The binder covers a largely nonpolar face of a response regulator receiver domain-containing protein from Roseobacteraceae. The face runs along one helix, where phenylalanine, leucine, valine and tryptophan side chains lie among acidic ones, and extends onto neighboring loops. The binder is a helical miniprotein of 86 residues. All structures here are computed, and each outcome is a predicted shift in binding rather than a measurement.

Target sequence: MANDLAGRTVLLVEDEFLVRLDLSWLLEEHGATVVSAGDLAEGLGHADGAWDVALLDVRLPDGDVFPLAEKLAERSVPLVFHSGHARLERLQRRFPGATILAKPSRNEVLVRTLASQAV

Starting binder sequence: SDLSEKEMAEFVLKHPELFKAMLKAMKERAKEEGADSPEAYEELFDEEFKEFGMGDLYKESFGKEISKKDYEKFKKKFVKVLEYYL

A model of the two together, with the target as the first chain:
């Protein structure tokens, strides 16, 4: 349990700075290496990295996350979308292999989901 | 004047272990007390902000007492984290 993400590298995209920091701390406590981005442009700068899984907020200040998600999917990076309610049908249609987590999600559900998706 | 999002983030990142501990304490107390409203989370913020000495830390970093307006902005950020995970 305490190292469910040991040896995993996670790309985290979340626009709220304290939520992003809190999530980073959570994932690091479970053994992950986390690289985070606060908007789409920053996330795109990380698209070519070696990611075991990506945790993606859908709505970002500079647009929806889809351009980044497409690049990651092309490289077979597992995607976990952290979504309120919007765009569920579009997400499922466009990224059929992706996992969708509702906001809010409990810490243990979020960690377990990322661990199960990471390759 | 107003505390920017960037300035808040930089302040938190200068003292990451303290803010991490404060947020953890808020989450643990919210769970123990069955707190499930923004108003309850605001009270937890007020108590833990004081308990961790964050007002003095702010004054050391910015050379002035945190204004009520900026304090409320900080509080809303922490309350949002609790709303996301509780």
């Amino acid at each position: 349990m305490a190292n469910d993400l040991a040896g995993r590298t996670v790309l985290l995209v979340e626009d709220e700075f304290l939520v992003r920091l809190d999530l980073s701390w959570l994932l690091e406590e479970h053994g992950a290496t986390v690289v985070s981005a606060g908007d789409l442009a920053e996330g795109l700068g990380h698209a070519d990295g070696a990611w075991d899984v990506a945790l993606l907020d859908v709505r970002l200040p500079d647009g929806d996350v889809f351009p980044l998600a497409e690049k990651l999917a092309e490289r077979s990076v597992p995607l976990v979308f952290h979504s309120g309610h919007a765009r569920l049908e579009r997400l499922q249609r466009r990224f059929p292999g992706a996992t969708i987590l509702a906001k809010p999600s409990r810490n243990e559900v979020l960690v377990r989901t990322l661990a199960s998706q990471a390759v | 004047s107003d505390l920017s999002e960037k300035e808040m983030a930089e302040f938190v990142l200068k003292h990451p272990e303290l803010f991490k501990a404060m947020l953890k304490a808020m989450k643990e107390r919210a769970k123990e007390e069955g707190a499930d409203s923004p108003e309850a989370y605001e009270e937890l913020f007020d108590e833990e902000f004081k308990e961790f000495g964050m007002g003095d830390l702010y004054k050391e970093s910015f050379g002035k007492e945190i204004s009520k307006k900026d304090y409320e902005k900080f509080k809303k950020k922490f309350v949002k984290v609790l709303e996301y995970y509780l």

In the starting model, three binder helices meet the target. Helix 1 lies against the target's Phe17 and Leu21. Helix 2 reaches its Asp22, Trp25 and Glu29. Helix 5 runs from its Glu16 across Leu18 and Val19 to Leu23 and Asn107. Each trial makes one swap in the binder and is compared with the baseline, the best design up to that point.

## Trial 1: F78Y

F78Y is predicted to diminish binding sharply. In the baseline, the binder's Phe78, on helix 5, rests against the target's Leu18. With tyrosine there, the binder cannot be placed on the target with confidence, so there are no new contacts to interpret. Tyrosine differs only by a hydroxyl, which suggests that the ring's surroundings accommodate a polar group poorly. Phe78 stays.

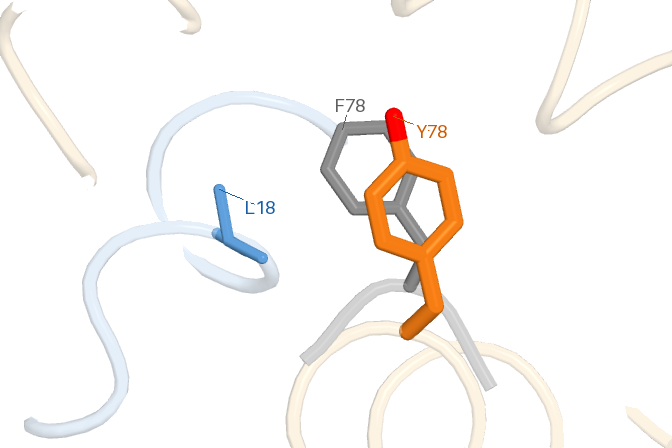
F78Y beside the target's Leu18, with the old side chain in gray, the new one in orange and the target in blue. Dashes in these pictures mark polar contacts in a single prediction; the description keeps to bonds found in a majority of the models.

## Trial 2: V81N

With V81N, predicted binding is greatly reduced. The binder's Val81 sits on helix 5 in the middle of the interface, touching the target's Leu18, Val19 and Asp22. The asparagine variant yields no reliable model of the complex. A plausible reading is that this site needs a compact nonpolar group, since an amide would have to shed water to lie against leucine and valine. The swap is dropped.

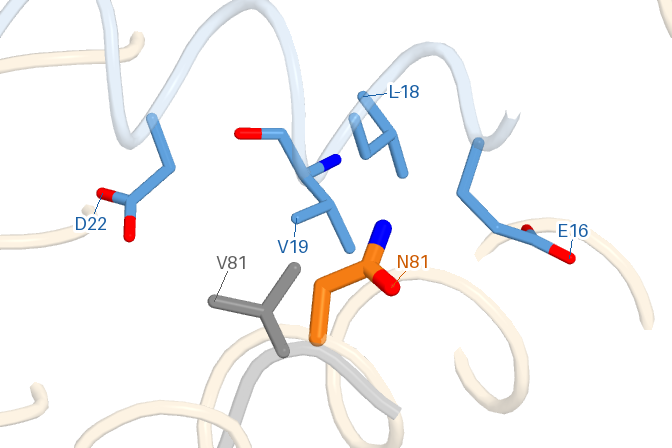
V81N with the target's Glu16, Leu18, Val19 and Asp22.

## Trial 3: E5Y

E5Y comes out far behind in the prediction. The binder's Glu5, early in helix 1, only grazes the target's Phe17, whereas tyrosine makes full contact with it. Elsewhere in the binder, Val12 gains contact with the target's Leu18 and Leu13 with Phe17, but Met8 and Lys77 both lose Phe17. The added ring thus accompanies a reshuffling of the side chains around Phe17, although this alone does not account for so large a setback. Glu5 is retained.

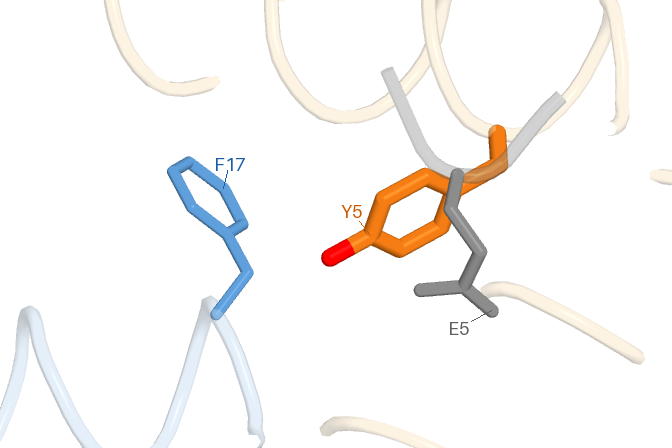
E5Y next to the target's Phe17.

## Trial 4: F78H

Predicted binding is reduced by F78H. Histidine keeps the contact that the binder's Phe78 makes with the target's Leu18, while the binder's Met8 loses touch with Phe17. The penalty is milder than with tyrosine, but both swaps put polar atoms on or in the ring. The likely preference beside Leu18 is therefore a purely hydrocarbon side chain, and phenylalanine remains.

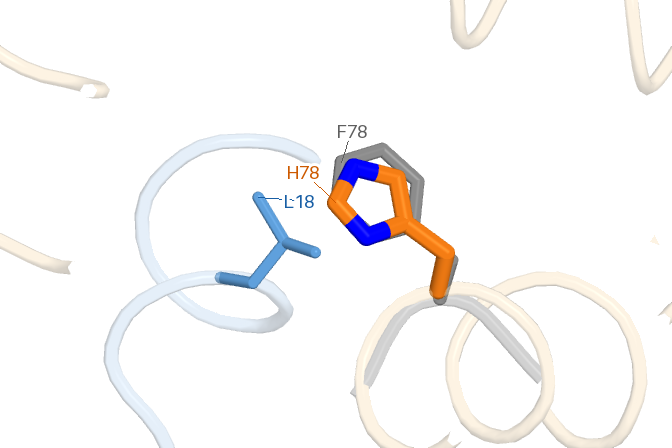
F78H against the target's Leu18.

## Trial 5: K80S

K80S is predicted to diminish binding. The binder's Lys80, on helix 5, lies along the target's Glu16 and forms a salt bridge with it. Serine is short and uncharged, and holds no lasting contact with the target. Losing both the charge pairing and the contact along the side chain probably explains the result, so the baseline keeps Lys80.

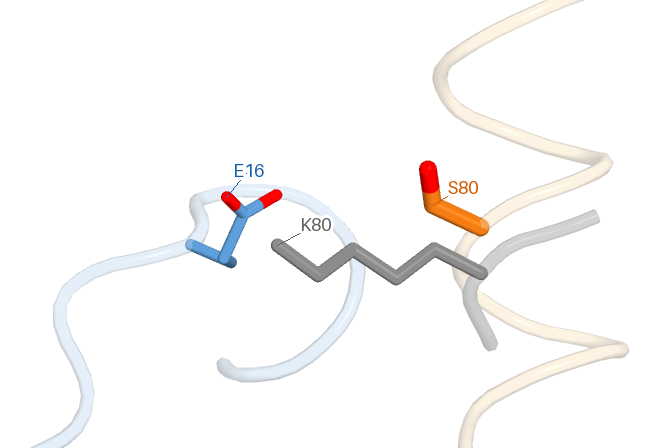
K80S near the target's Glu16.

## Trial 6: L13T

L13T leaves predicted binding essentially unchanged. The binder's Leu13, on helix 1, touches the target's Leu21, and the smaller threonine does too. On helix 5, Tyr84 trades the target's Val19 for Pro104, while Tyr85 picks up Val19 and His82. Position 13 appears to tolerate a shorter, partly polar side chain, perhaps because threonine still offers Leu21 a methyl group. With no clear gain, the swap is not adopted.

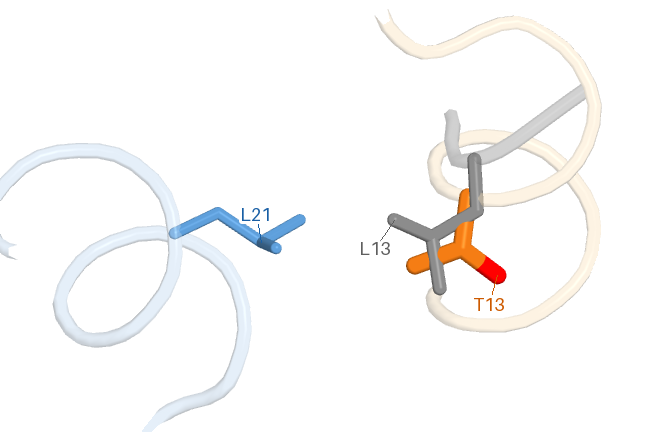
L13T beside the target's Leu21.

## Trial 7: K20H

K20H comes out about level with the baseline in the prediction. The binder's Lys20, on helix 2, lies against the target's Trp25 and forms a salt bridge with Glu29. Histidine keeps the Trp25 contact and hydrogen-bonds to Glu29, which gains a salt bridge from the binder's Lys24. On helix 5, the contact with the target's Val19 passes from Tyr84 to Tyr85, which also reaches His82. The new arrangement seems to do much the same job as the old one, and Lys20 stays.

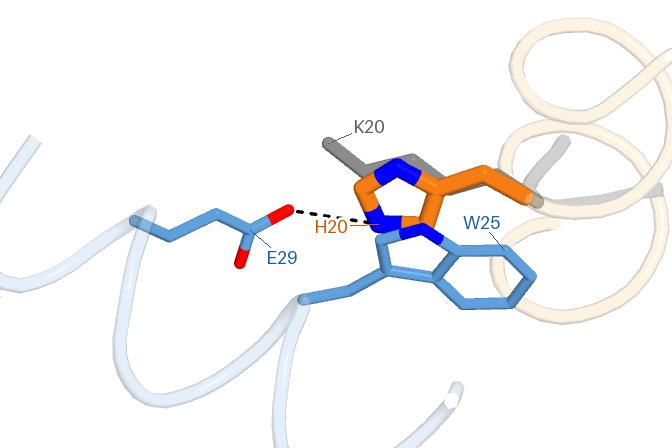
K20H with the target's Trp25 and Glu29.

## Trial 8: K27R

Predicted binding is about the same with K27R. Lysine and arginine at this helix 2 position both form a salt bridge with the target's Asp22, so either positive group appears adequate. The binder's Lys31 gains a salt bridge to the target's Glu108, and its Tyr85 reaches Val19. Around the target's Phe17, Leu13 comes into contact as Met8 and Lys77 withdraw. These shifts bring no net advantage, and the baseline stands.

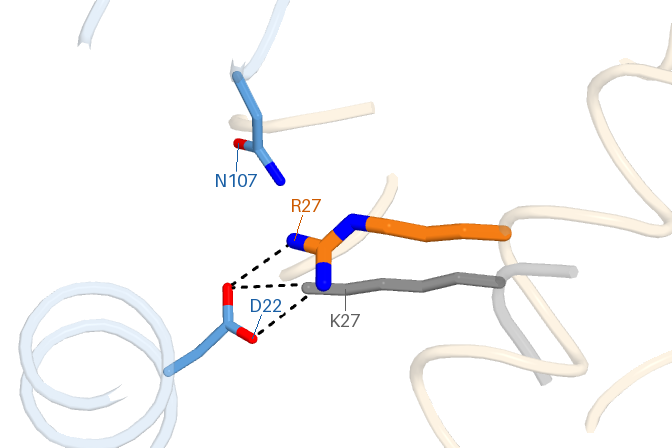
K27R with the target's Asp22 and Asn107.

## Trial 9: E5Q

E5Q comes out behind in the prediction. Glutamine has nearly the shape of glutamate without its charge, and the glancing contact with the target's Phe17 gives way to no persistent contact at all. As with tyrosine here, the binder's Leu13 gains Phe17 while Met8 and Lys77 lose it. A similar exchange accompanies the neutral K27R, however, so it is a weak explanation. The swap is discarded.

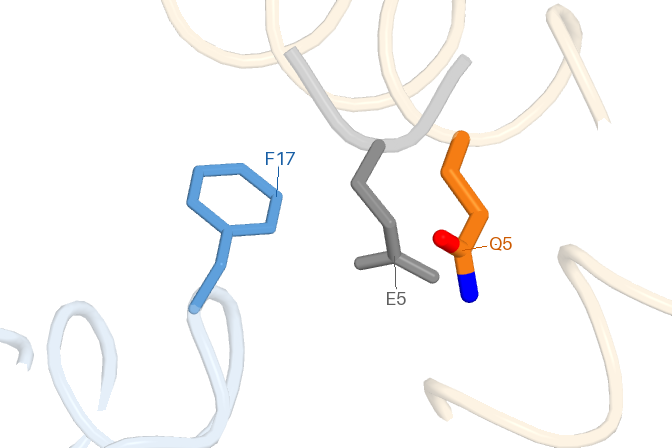
E5Q near the target's Phe17.

## Trial 10: E5I

E5I is predicted to diminish binding. Isoleucine turns the marginal contact of Glu5 with the target's Phe17 into a full one, and no other contacts change. The interface therefore does not explain the loss. Aromatic, amide and aliphatic replacements all remove a negative charge near the start of helix 1, where it may help stabilize the binder itself, though this is conjecture. Glu5 is kept.

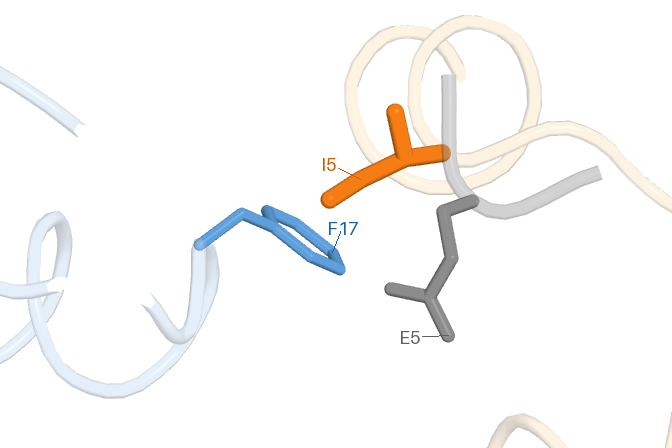
E5I against the target's Phe17.

## Trial 11: V81Y

With V81Y, predicted binding is strongly reduced. Tyrosine touches the same target residues as valine: Leu18, Val19 and Asp22. Around it, the binder's Lys27 loses its salt bridge to Asp22, Tyr85 loses the target's Leu23, and Met8 loses Phe17. The large ring probably props the two surfaces apart. Taken with the asparagine result, this suggests that position 81 must be both small and nonpolar, and valine stays.

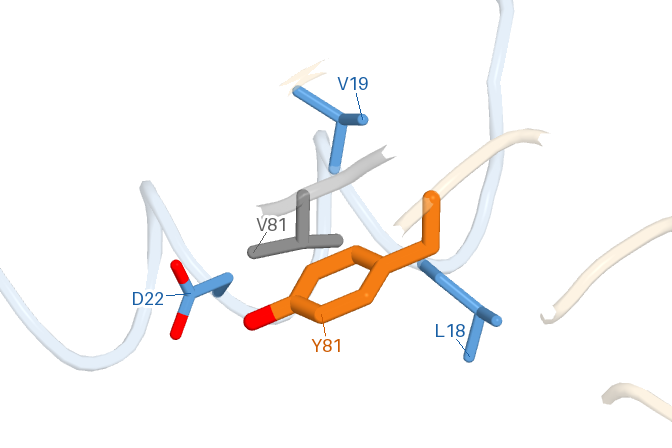
V81Y with the target's Leu18, Val19 and Asp22.

## Trial 12: L23Y

L23Y falls far behind the baseline in the prediction. The binder's Leu23, on helix 2, sits against the target's Asp22. With tyrosine, the prediction does not settle on a dependable binding arrangement. Crowding by the longer, rigid side chain is a possible cause, but no new contacts are available to confirm it. The binder keeps its leucine.

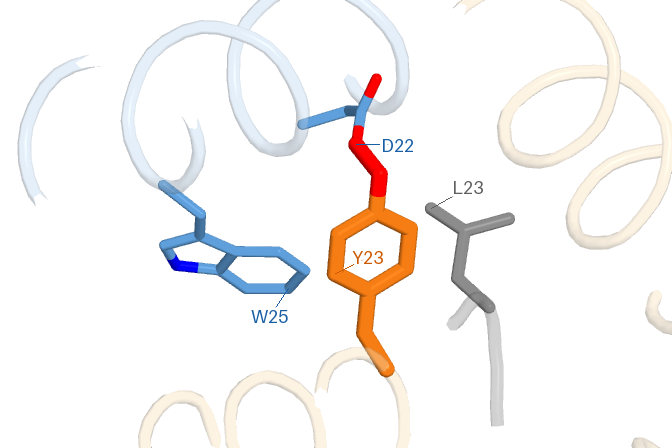
L23Y with the target's Asp22 and Trp25.

## Trial 13: K77A

K77A is predicted to boost binding. The binder's Lys77, on helix 5, forms a salt bridge with the target's Glu16 and touches Phe17. Alanine gives up both and meets Leu18 instead. Farther along the helix, Tyr84 gains contact with the target's Leu23 and His82, including a hydrogen bond to His82, while the binder's Lys20 loses its salt bridge to Glu29.

Alanine favors helices, and its small methyl group may let helix 5 seat more closely on the nonpolar surface. The lost salt bridges appear dispensable, in contrast to the interaction of Lys80 with Glu16. K77A enters the baseline.

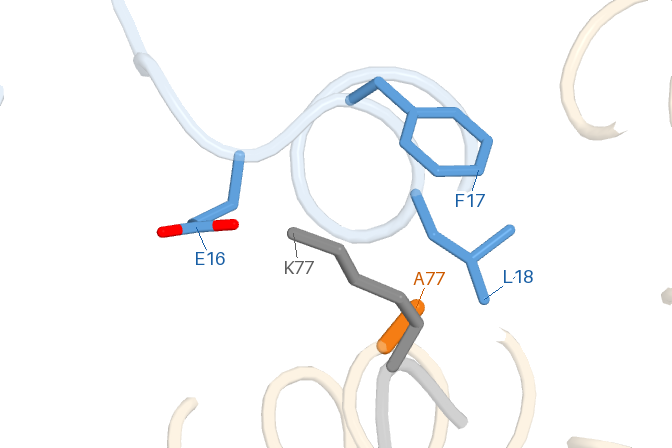
K77A with the target's Glu16, Phe17 and Leu18.

## Trial 14: Y84V

Predicted binding is improved by Y84V. In the baseline, the binder's Tyr84, near the end of helix 5, touches the target's Val19, Leu23, His82 and Leu110. It also hydrogen-bonds to His82 and, backbone to backbone, to Ser105. Valine keeps only the Val19 contact and the backbone bond, and the binder's Tyr85 loses Leu110.

The shorter list of contacts does not explain the gain. One possibility is that the tyrosine ring is accommodated at some cost in strain, whereas valine covers Val19 without crowding. Y84V is carried forward with K77A.

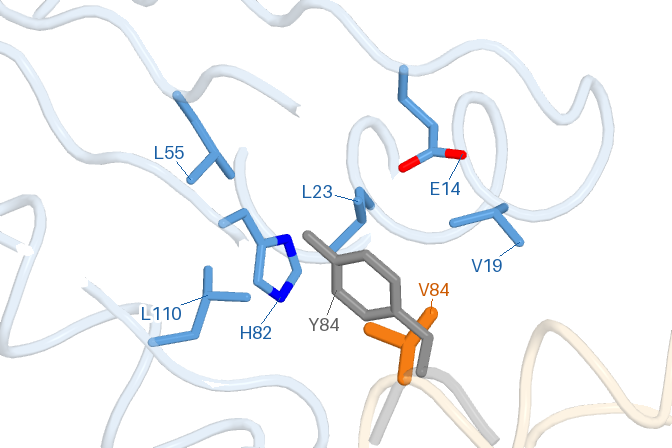
Y84V with the target's Glu14, Val19, Leu23, Leu55, His82 and Leu110.

## Trial 15: Y41K

Y41K comes out ahead in the prediction. Position 41 is on the binder's helix 3, and neither tyrosine nor lysine there has a sustained contact with the target. At the interface, the binder's Met8 and Ala77 gain the target's Phe17, Val12 gains Leu21, and Leu13 loses Phe17. The effect is presumably indirect, through the binder's own fold or its added positive charge facing an acidic target. Y41K joins K77A and Y84V in the baseline.

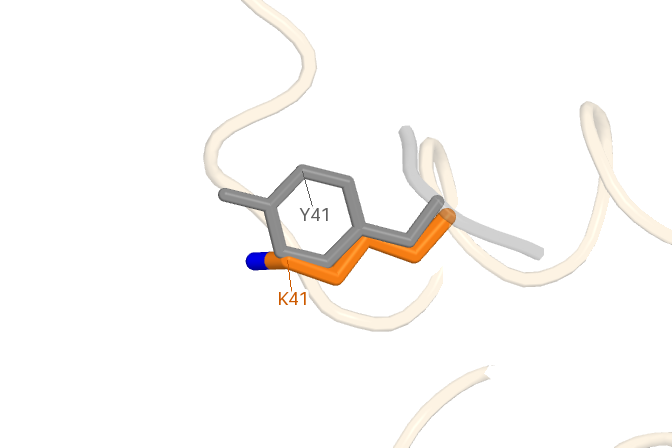
Y41K, with no target residue near enough to be drawn.

## Trial 16: Y58F

With Y58F, predicted binding is effectively unchanged. The binder's Tyr58, on helix 4, makes no stable contact with the target, and neither does phenylalanine. The hydroxyl seems to matter little at this position, and the swap is not taken up.

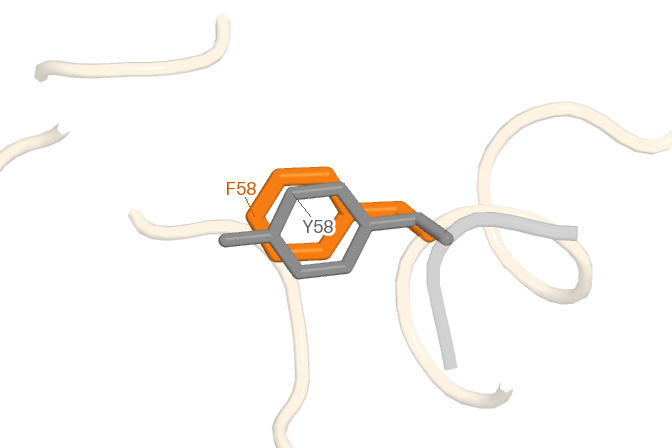
Y58F, which has no target residue close enough to show.

## Final design

The best design carries Y41K+K77A+Y84V. Its predicted binding is greatly improved over the start, and its interface is modelled with confidence.

Final binder sequence: SDLSEKEMAEFVLKHPELFKAMLKAMKERAKEEGADSPEAKEELFDEEFKEFGMGDLYKESFGKEISKKDYEKFKKAFVKVLEVYL

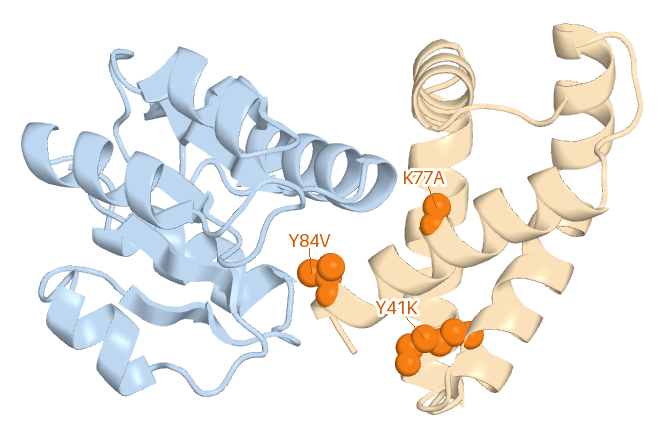
The final complex, with the target in pale blue, the binder in pale orange and the side chains that differ from the start as orange spheres.

## What the target wants from a binder

The predictions favor close nonpolar cover of the target's Phe17, Leu18, Val19 and Leu21. Helix 5 of the binder supplies much of it, with a hydrocarbon ring at position 78 and small side chains at 77, 81 and 84. Val84 also bonds through its backbone to the target's Ser105. Tyr85 touches the target's Leu23, Leu26 and Asn107 and hydrogen-bonds to Asp22. The binder's Met8, Ala9, Val12 and Leu13 cover Phe17 and Leu21 from helix 1, and its Leu23 meets Leu18 and Asp22 from helix 2.

Around this core, the predictions favor lysine at position 80 for the target's Glu16. Lysine or arginine serves at 27 for Asp22, and lysine or histidine at 20 for Trp25. They also favor lysine over tyrosine at 41, away from the interface, and keeping Glu5 despite its closeness to the like-charged Glu16.

The swaps to avoid, by these predictions, are polar rings at 78, a polar or bulky group at 81, tyrosine at 23, serine at 80, and neutral replacements for Glu5. Extra contacts are an unreliable guide on this surface, where the predicted gains at the interface come from making side chains smaller.